Minibinder designs against a Bacillales DinB-like protein

The target is a DinB-like domain-containing protein from Bacillales.

Target sequence: MNKKEIILEQLQLCHNKSYWFVSFQKAITGLTEEQAKWKIHDAENSIWEIISHLVFWNERYLNRFKGIANPEMEGNNDTTFSSLNGLVWEDVMEKFSLVMTDWHHTVKESEDGKLDQQVSEESPGTWLETLTSITLHNAYHIGQIVTIRKIQGSWSKEQGVS

Starting binder sequence: SERDREIKEAIKTVITLVAKNPEIHEEFAEEMVERKAKRFPILKEVAEEILRRAKEAGEDITEEEIDELAQELLDKVR

Co-folded model of the target and the binder:
């Protein structure tokens, strides 16, 4: 399995391929808007906010990978959890899947050697290293989503491995 | 019209996600179409066809082909 095939597998595991952990699509199946907005505590992030954060970072790095300019960032990492507050719930769910679909096809069709290139002249990391971090970051937050669903009572044993 | 553009974009989203992800979770895809039909009730008439046509189109469907298919399905319900 080469570098590209490894990254494509990791992207699928985060999106629509459940294996050792449930993918995003499995994690949010059956989730209502009220359940997505629910917070364990006022200071904690909801599932909606976690997905907004994931969409924000995946989309910005996808644009950089494609050579597409990003809008200037209005705020910091904390504000990314509210970046999609103006949308409806169905659009939030679908936006993550659309971004991940585009990630997969963009990486699949990328030129040989792209993954060995630096993200930018001032970045110490290659695209291989950066995408490894992005996919692990996705899996980390998918775990949080499942945990929140377990706590709120919207998760059944049949939906996954945990 | 703006309504027609919104309906077409909803159909395009379903086609994109279903065609380009052959491993899509079936329940996720069905829920997506059900949500679209709640938002745009006229889509109830073609919900199963949208899913069928998207699966038949295959992973290599182009953006132009997605647009053409979405327009065809929109025209069926107008």
């Amino acid at each position: 399995m080469n570098k590209k095939e490894i990254i494509l597998e990791q992207l699928q595991l985060c999106h629509n391929k459940s294996y050792w952990f449930v993918s995003f699509q499995k994690a949010i199946t059956g989730l209502t808007e009220e359940q997505a907005k629910w917070k364990i505590h006022d200071a904690e992030n909801s599932i909606w906010e976690i997905i907004s954060h994931l969409v924000f970072w995946n989309e910005r790095y996808l644009n950089r990978f494609k050579g597409i300019a990003n809008p200037e960032m209005e705020g910091n990492n904390d504000t990314t959890f509210s970046s999609l507050n103006g949308l409806v719930w169905e659009d939030v769910m679908e936006k993550f899947s659309l971004v991940m679909t585009d990630w997969h096809h963009t990486v699949k069709e990328s030129e040989d050697g792209k993954l060995d290139q630096q993200v930018s002249e001032e970045s110490p990391g290659t695209w291989l290293e950066t995408l490894t971090s992005i996919t692990l970051h996705n899996a980390y937050h998918i775990g949080q989503i499942v945990t929140i669903r377990k706590i709120q009572g919207s998760w059944s044993k049949e939906q996954g491995v945990s | 019209s703006e309504r027609d553009r919104e309906i077409k974009e909803a159909i395009k989203t379903v086609i994109t996600l279903v065609a380009k992800n052959p491993e899509i979770h079936e329940e996720f895809a069905e829920e997506m179409v059900e949500r679209k039909a709640k938002r745009f009730p006229i889509l109830k008439e073609v919900a199963e066809e949208i899913l069928r046509r998207a699966k038949e189109a295959g992973e290599d469907i182009t953006e132009e082909e997605i647009d053409e298919l979405a327009q065809e399905l929109l025209d069926k319900v107008r």

All structures here are computed, and every statement about binding is a prediction from a modeled interface, not a measurement.

The first design is L17F/M32A. Binder L17, in helix 1, packs against target E94, S97 and L98, and M32, in helix 2, lies against target E94. The pair is expected to reduce affinity sharply. The complex cannot be modeled reliably, perhaps because phenylalanine crowds the site while alanine leaves a gap beside it.

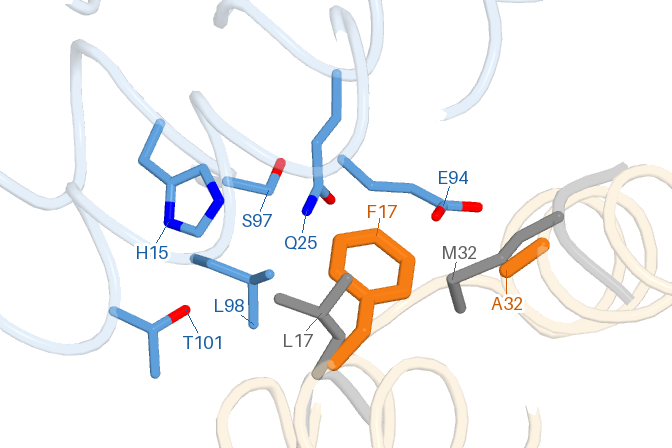
L17F/M32A overlaid on the parent pose near target E94, S97 and L98, with old side chains gray, new ones orange and target residues blue. Throughout, dashed lines are the polar contacts of just the one model drawn; a bond that most other predictions lack is treated as absent in the text.

L17G/H25L replaces the same leucine along with a loop histidine that touches target N16, Q25 and K26 and hydrogen bonds to target S23 and, through the backbone, Q25. A large drop in affinity is expected. No dependable pose emerges. Glycine offers nothing to pack with and tends to weaken helices, while leucine cannot make histidine's side-chain hydrogen bonds.

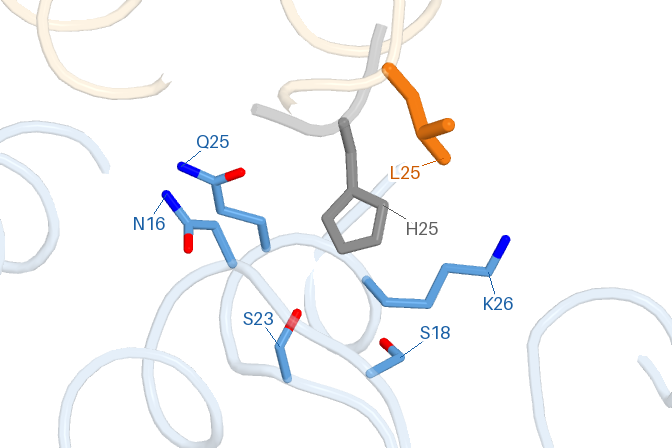
H25L overlaid on the parent pose near target N16, S23, Q25 and K26.

L17S/E59Q alters the leucine facing target L98 and a loop glutamate that forms a salt bridge with target K108. This too is expected to reduce affinity greatly, and the binder's placement is uncertain. Small, polar serine probably cannot replace the leucine's packing, and glutamine lacks the charge for the bridge.

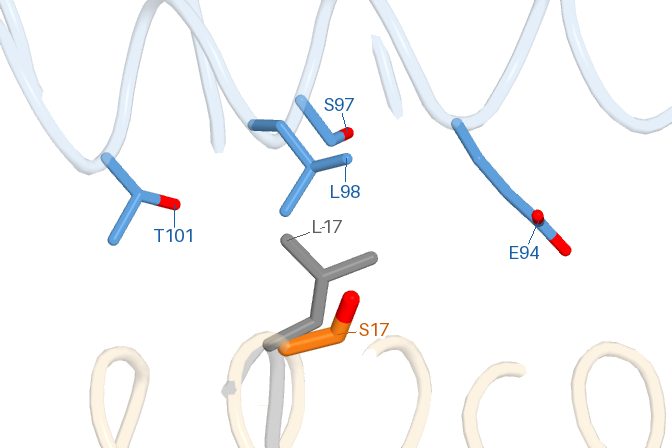
L17S overlaid on the parent pose near target E94, S97, L98 and T101.

In E31Q/L43S, the helix 2 glutamate rests on target T29 and hydrogen bonds to the backbone of target G30, while the loop leucine has no lasting target contact. The design is expected to enhance affinity and becomes the parent sequence. Q31 keeps the G30 bond without the T29 packing, and S43 stays clear of the target. A neutral amide may suit a target surface that carries several acids, though L43S could also contribute.

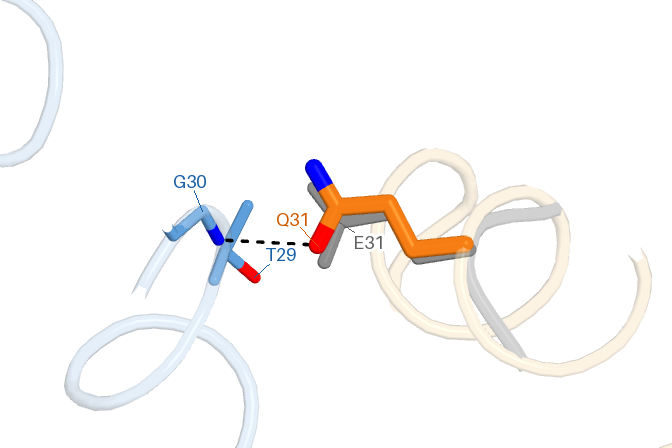
E31Q beside target T29 and G30.

E23D/H25D changes the loop between helices 1 and 2. In the parent, E23 hydrogen bonds to target Q12, and H25 touches target Q25 and K26, with a backbone hydrogen bond to Q25. Affinity is expected to rise, and both changes are carried forward. D23 keeps the Q12 bond, while D25 keeps the Q25 contacts and forms a salt bridge with target K26. Binder K20 also gains contact with target H105, and N21 packs against target T101. The new charge pair is a plausible reason, but neither change is tried alone.

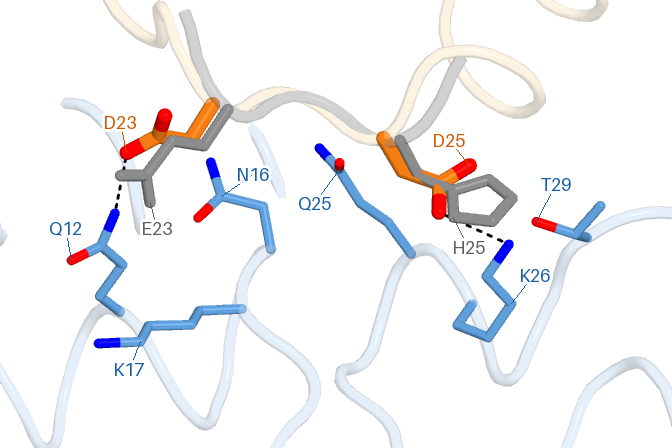
E23D/H25D with target Q12, N16, Q25 and K26.

P41G/Q71E replaces a loop proline and a helix 4 glutamine, neither in steady contact with the target. The changes are expected to enhance affinity and join the parent sequence. The new residues also stay off the target, so contacts do not explain the gain.

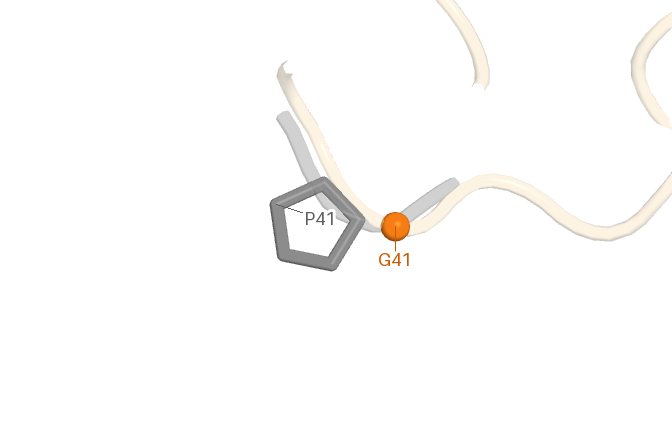
P41G, with no target residue near enough to draw.

T13I/D75E combines a helix 1 threonine that packs against target E94 and L98 with a helix 4 aspartate outside the interface. Expected affinity is about the same, so the parent stays. I13 touches L98 but not E94, and E75 makes no contact. Isoleucine's better match to a leucine may offset the lost packing.

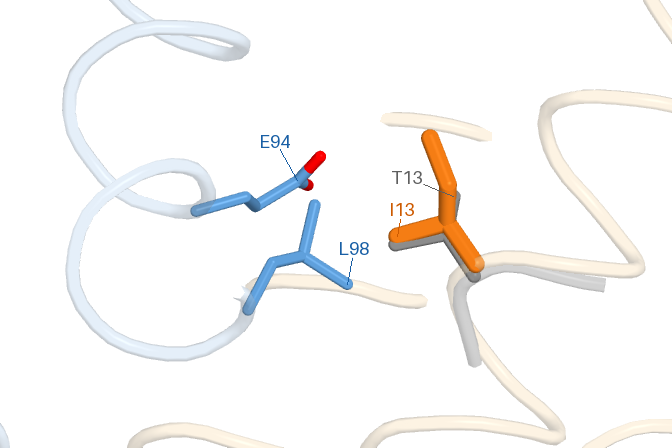
T13I beside target E94 and L98.

T13I/F40Y replaces that threonine again, now with a helix 2 phenylalanine that has no steady target contact. Little change in affinity is expected, and neither change is kept. Again I13 contacts only target L98, and Y40 remains off the interface, suggesting that position 13 accepts either branched side chain.

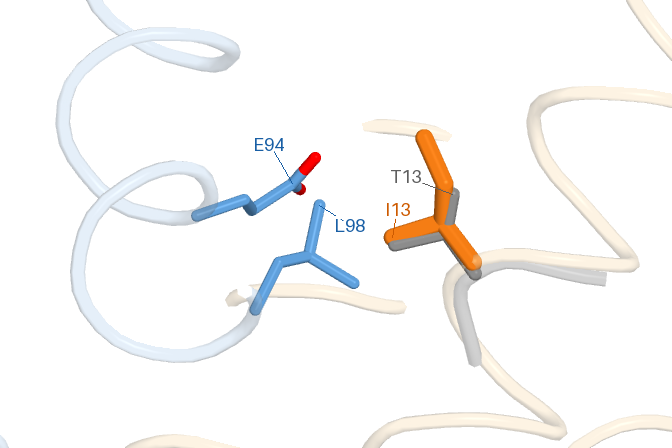
T13I, from the design with F40Y, beside target E94 and L98.

R53K/D60E changes a helix 3 residue and a loop residue, neither of which holds a target contact. It is expected to leave affinity essentially unchanged and is not carried forward. Both replacements preserve charge and stay off the target, which probably explains the small effect.

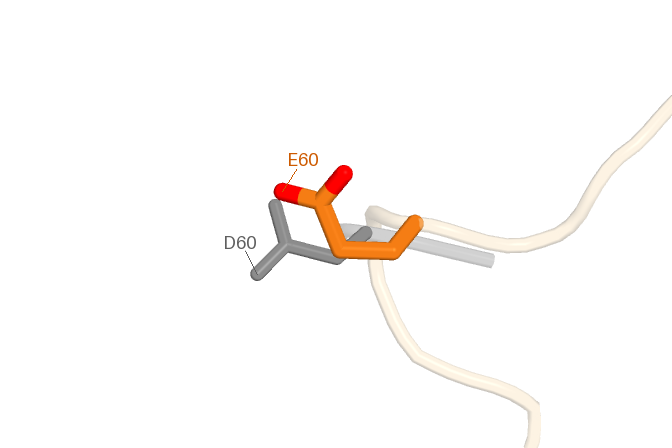
D60E, with no target residue in range.

In K20E/R35F, the helix 1 lysine lies against target T101 and the helix 2 arginine against target M93. The design is expected to reduce affinity substantially. E20 only grazes T101, although F35 packs against target W89, E90 and M93, and binder F28 reaches target S97. Replacing positive charges with an acid and a ring may cost more on this acid-bearing surface than the added packing returns.

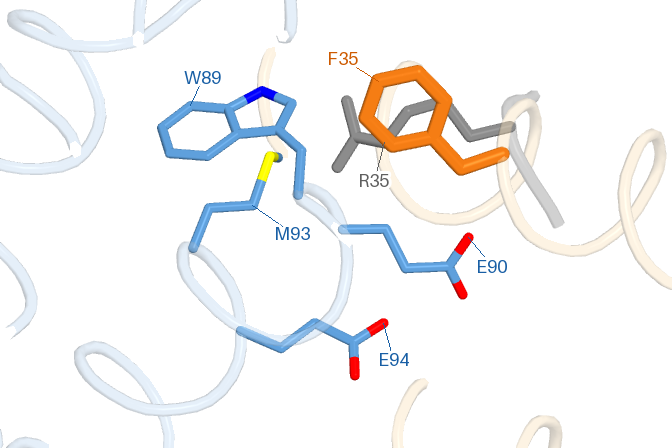
R35F among target W89, E90, M93 and E94.

D23H/R35A replaces the aspartate bonded to target Q12 and the arginine on target M93. Lower affinity is expected. H23 merely brushes target Q12 and N16, and A35 touches target E90 instead of M93. The missing hydrogen bond or the reduced packing could be responsible.

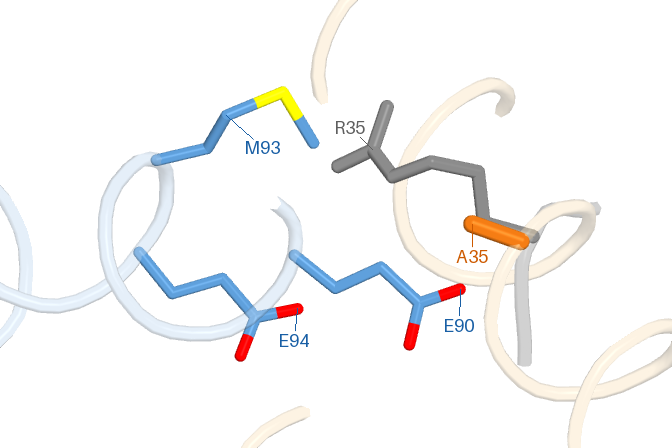
R35A near target E90, M93 and E94.

K36Y/R39H changes neighboring basic residues on helix 2. K36 forms salt bridges with target E90 and E94, and R39 with target E90. The pair is expected to reduce affinity severely. No reliable pose is found, probably because tyrosine and a mostly neutral histidine cannot complement this acidic patch.

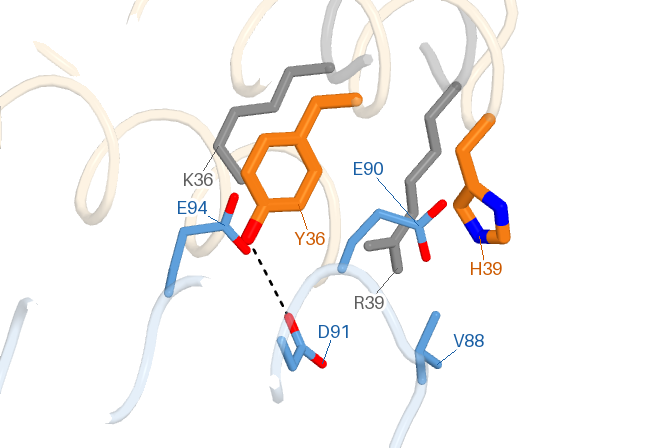
K36Y/R39H with target V88, E90, D91 and E94.

Q31F/R35N replaces the glutamine bonded to the target G30 backbone and the arginine on target M93. Affinity is expected to hold roughly level, and the parent is retained. F31 spreads over target T29, G30, L31 and M93, N35 touches target E90, and binder R39 gains target V88. Meanwhile binder E27 loses target T29, and E59 its bridge to target K108. Gains and losses may cancel, with the ring covering M93 in the arginine's place.

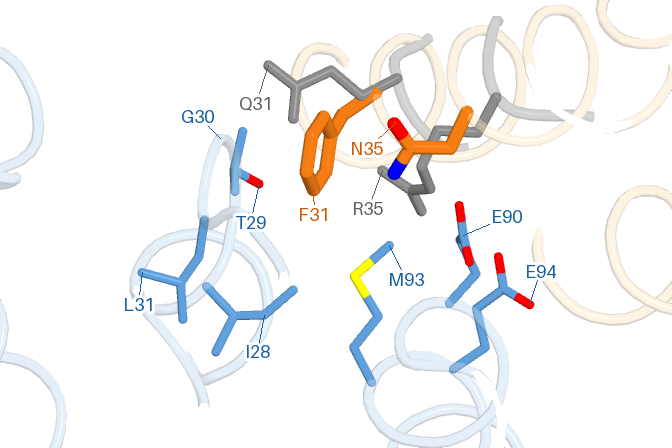
Q31F/R35N near target T29, G30, L31, E90 and M93.

In D25N/M32L, the aspartate contacts target Q25 and bridges to target K26, while the methionine packs against target E94. These changes are expected to reduce affinity. L32 still touches E94, but N25 keeps only the backbone bond to Q25, and binder Q31 loses its bond to target G30. Since asparagine is nearly aspartate's shape, the missing charge is a likely cause, though M32L may share in the loss.

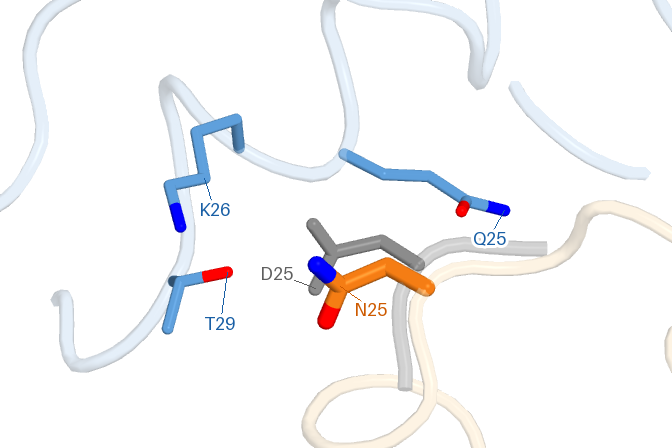
D25N beside target Q25, K26 and T29.

D25Y/E27R replaces the acids that form salt bridges with target K26. D25 also contacts target Q25, and E27, in helix 2, rests on target T29. A steep fall in affinity is expected. Y25 keeps the backbone bond and packs against target Q25, K26 and T29, and R27 still touches T29, but both bridges disappear. Packing apparently cannot make up for them, and the arginine may repel K26.

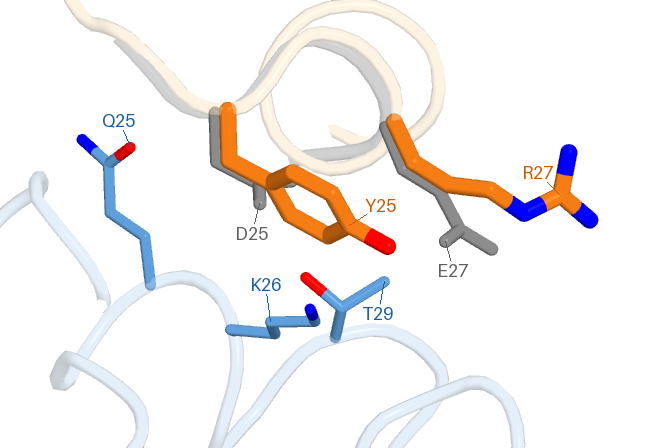
D25Y/E27R with target Q25, K26 and T29.

L17I/K36A changes the leucine on target E94, S97 and L98 and the lysine bridging target E90 and E94. It is expected to reduce affinity by a wide margin. I17 keeps the leucine's partners, whereas A36 has no steady contact and binder R39 loses its bridge to target E90. The lost charge pairs seem the likelier cause, although isoleucine may also fit less well.

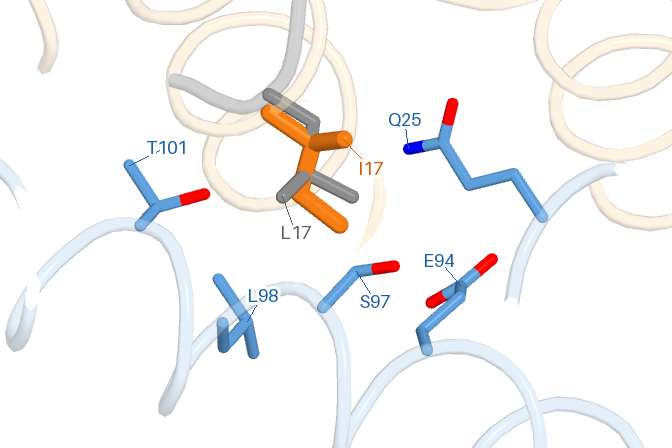
L17I near target E94, S97 and L98.

I24P/F28W changes a loop isoleucine that lightly touches target N16 and Q25 and a helix 2 phenylalanine packed against target Q25 and I28. Affinity is expected to decline. P24 makes the same faint contacts and W28 adds target S97, but binder T13 loses target L98, K20 loses target T101, and D23 its bond to target Q12. The larger ring or the stiffer loop may shift helix 1 away.

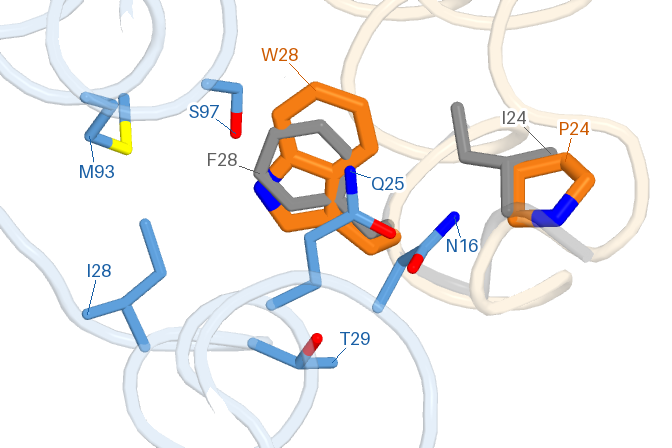
I24P/F28W with target N16, Q25, I28 and S97.

N21S/K36D replaces a loop asparagine that packs against and hydrogen bonds to target T101, and the lysine paired with target E90 and E94. The design is expected to reduce affinity drastically. Its pose is too uncertain to assign contacts. Aspartate would probably repel those glutamates, and serine may be too short to reach T101.

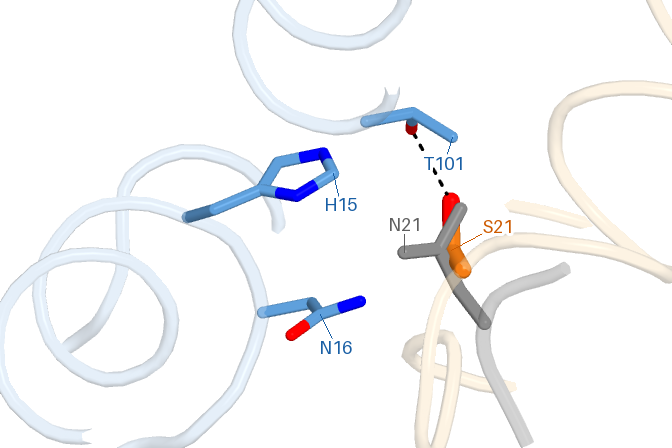
N21S near target H15, N16 and T101.

The best design overall carries E23D/H25D/E31Q/P41G/L43S/Q71E. It has a confidently modeled interface and is expected to enhance affinity greatly over the start.

Final binder sequence: SERDREIKEAIKTVITLVAKNPDIDEEFAEQMVERKAKRFGISKEVAEEILRRAKEAGEDITEEEIDELAEELLDKVR

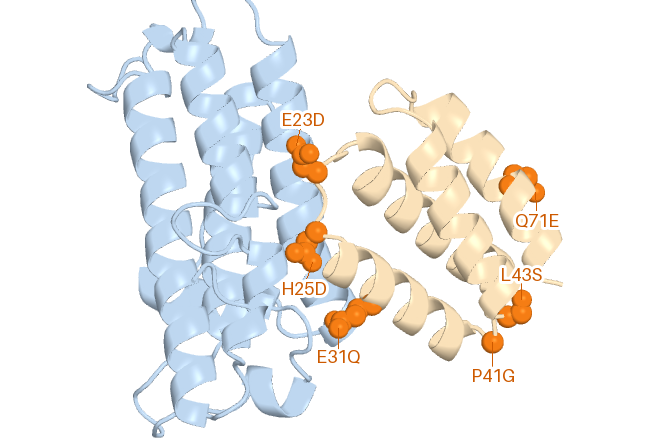
The final complex, with the target pale blue, the binder pale orange and side chains that differ from the start as orange spheres.

The predictions favor positive side chains at binder positions 36 and 39, facing target E90 and E94, and acids at 25 and 27, facing target K26. They also favor leucine at 17 against target S97 and L98, phenylalanine at 28 on target Q25 and I28, and methionine at 32. Around these, the best design has K20 and N21 on target T101, D23 bonded to target Q12, and Q31 bonded to the target G30 backbone. Position 13 tolerates threonine or isoleucine, and 31 and 35 accept phenylalanine and asparagine together.

Because changes come in pairs, these preferences are inferences. The predictions argue most strongly against removing or reversing the charge at 36, replacing L17, and giving up the salt bridges to target K26 for extra packing.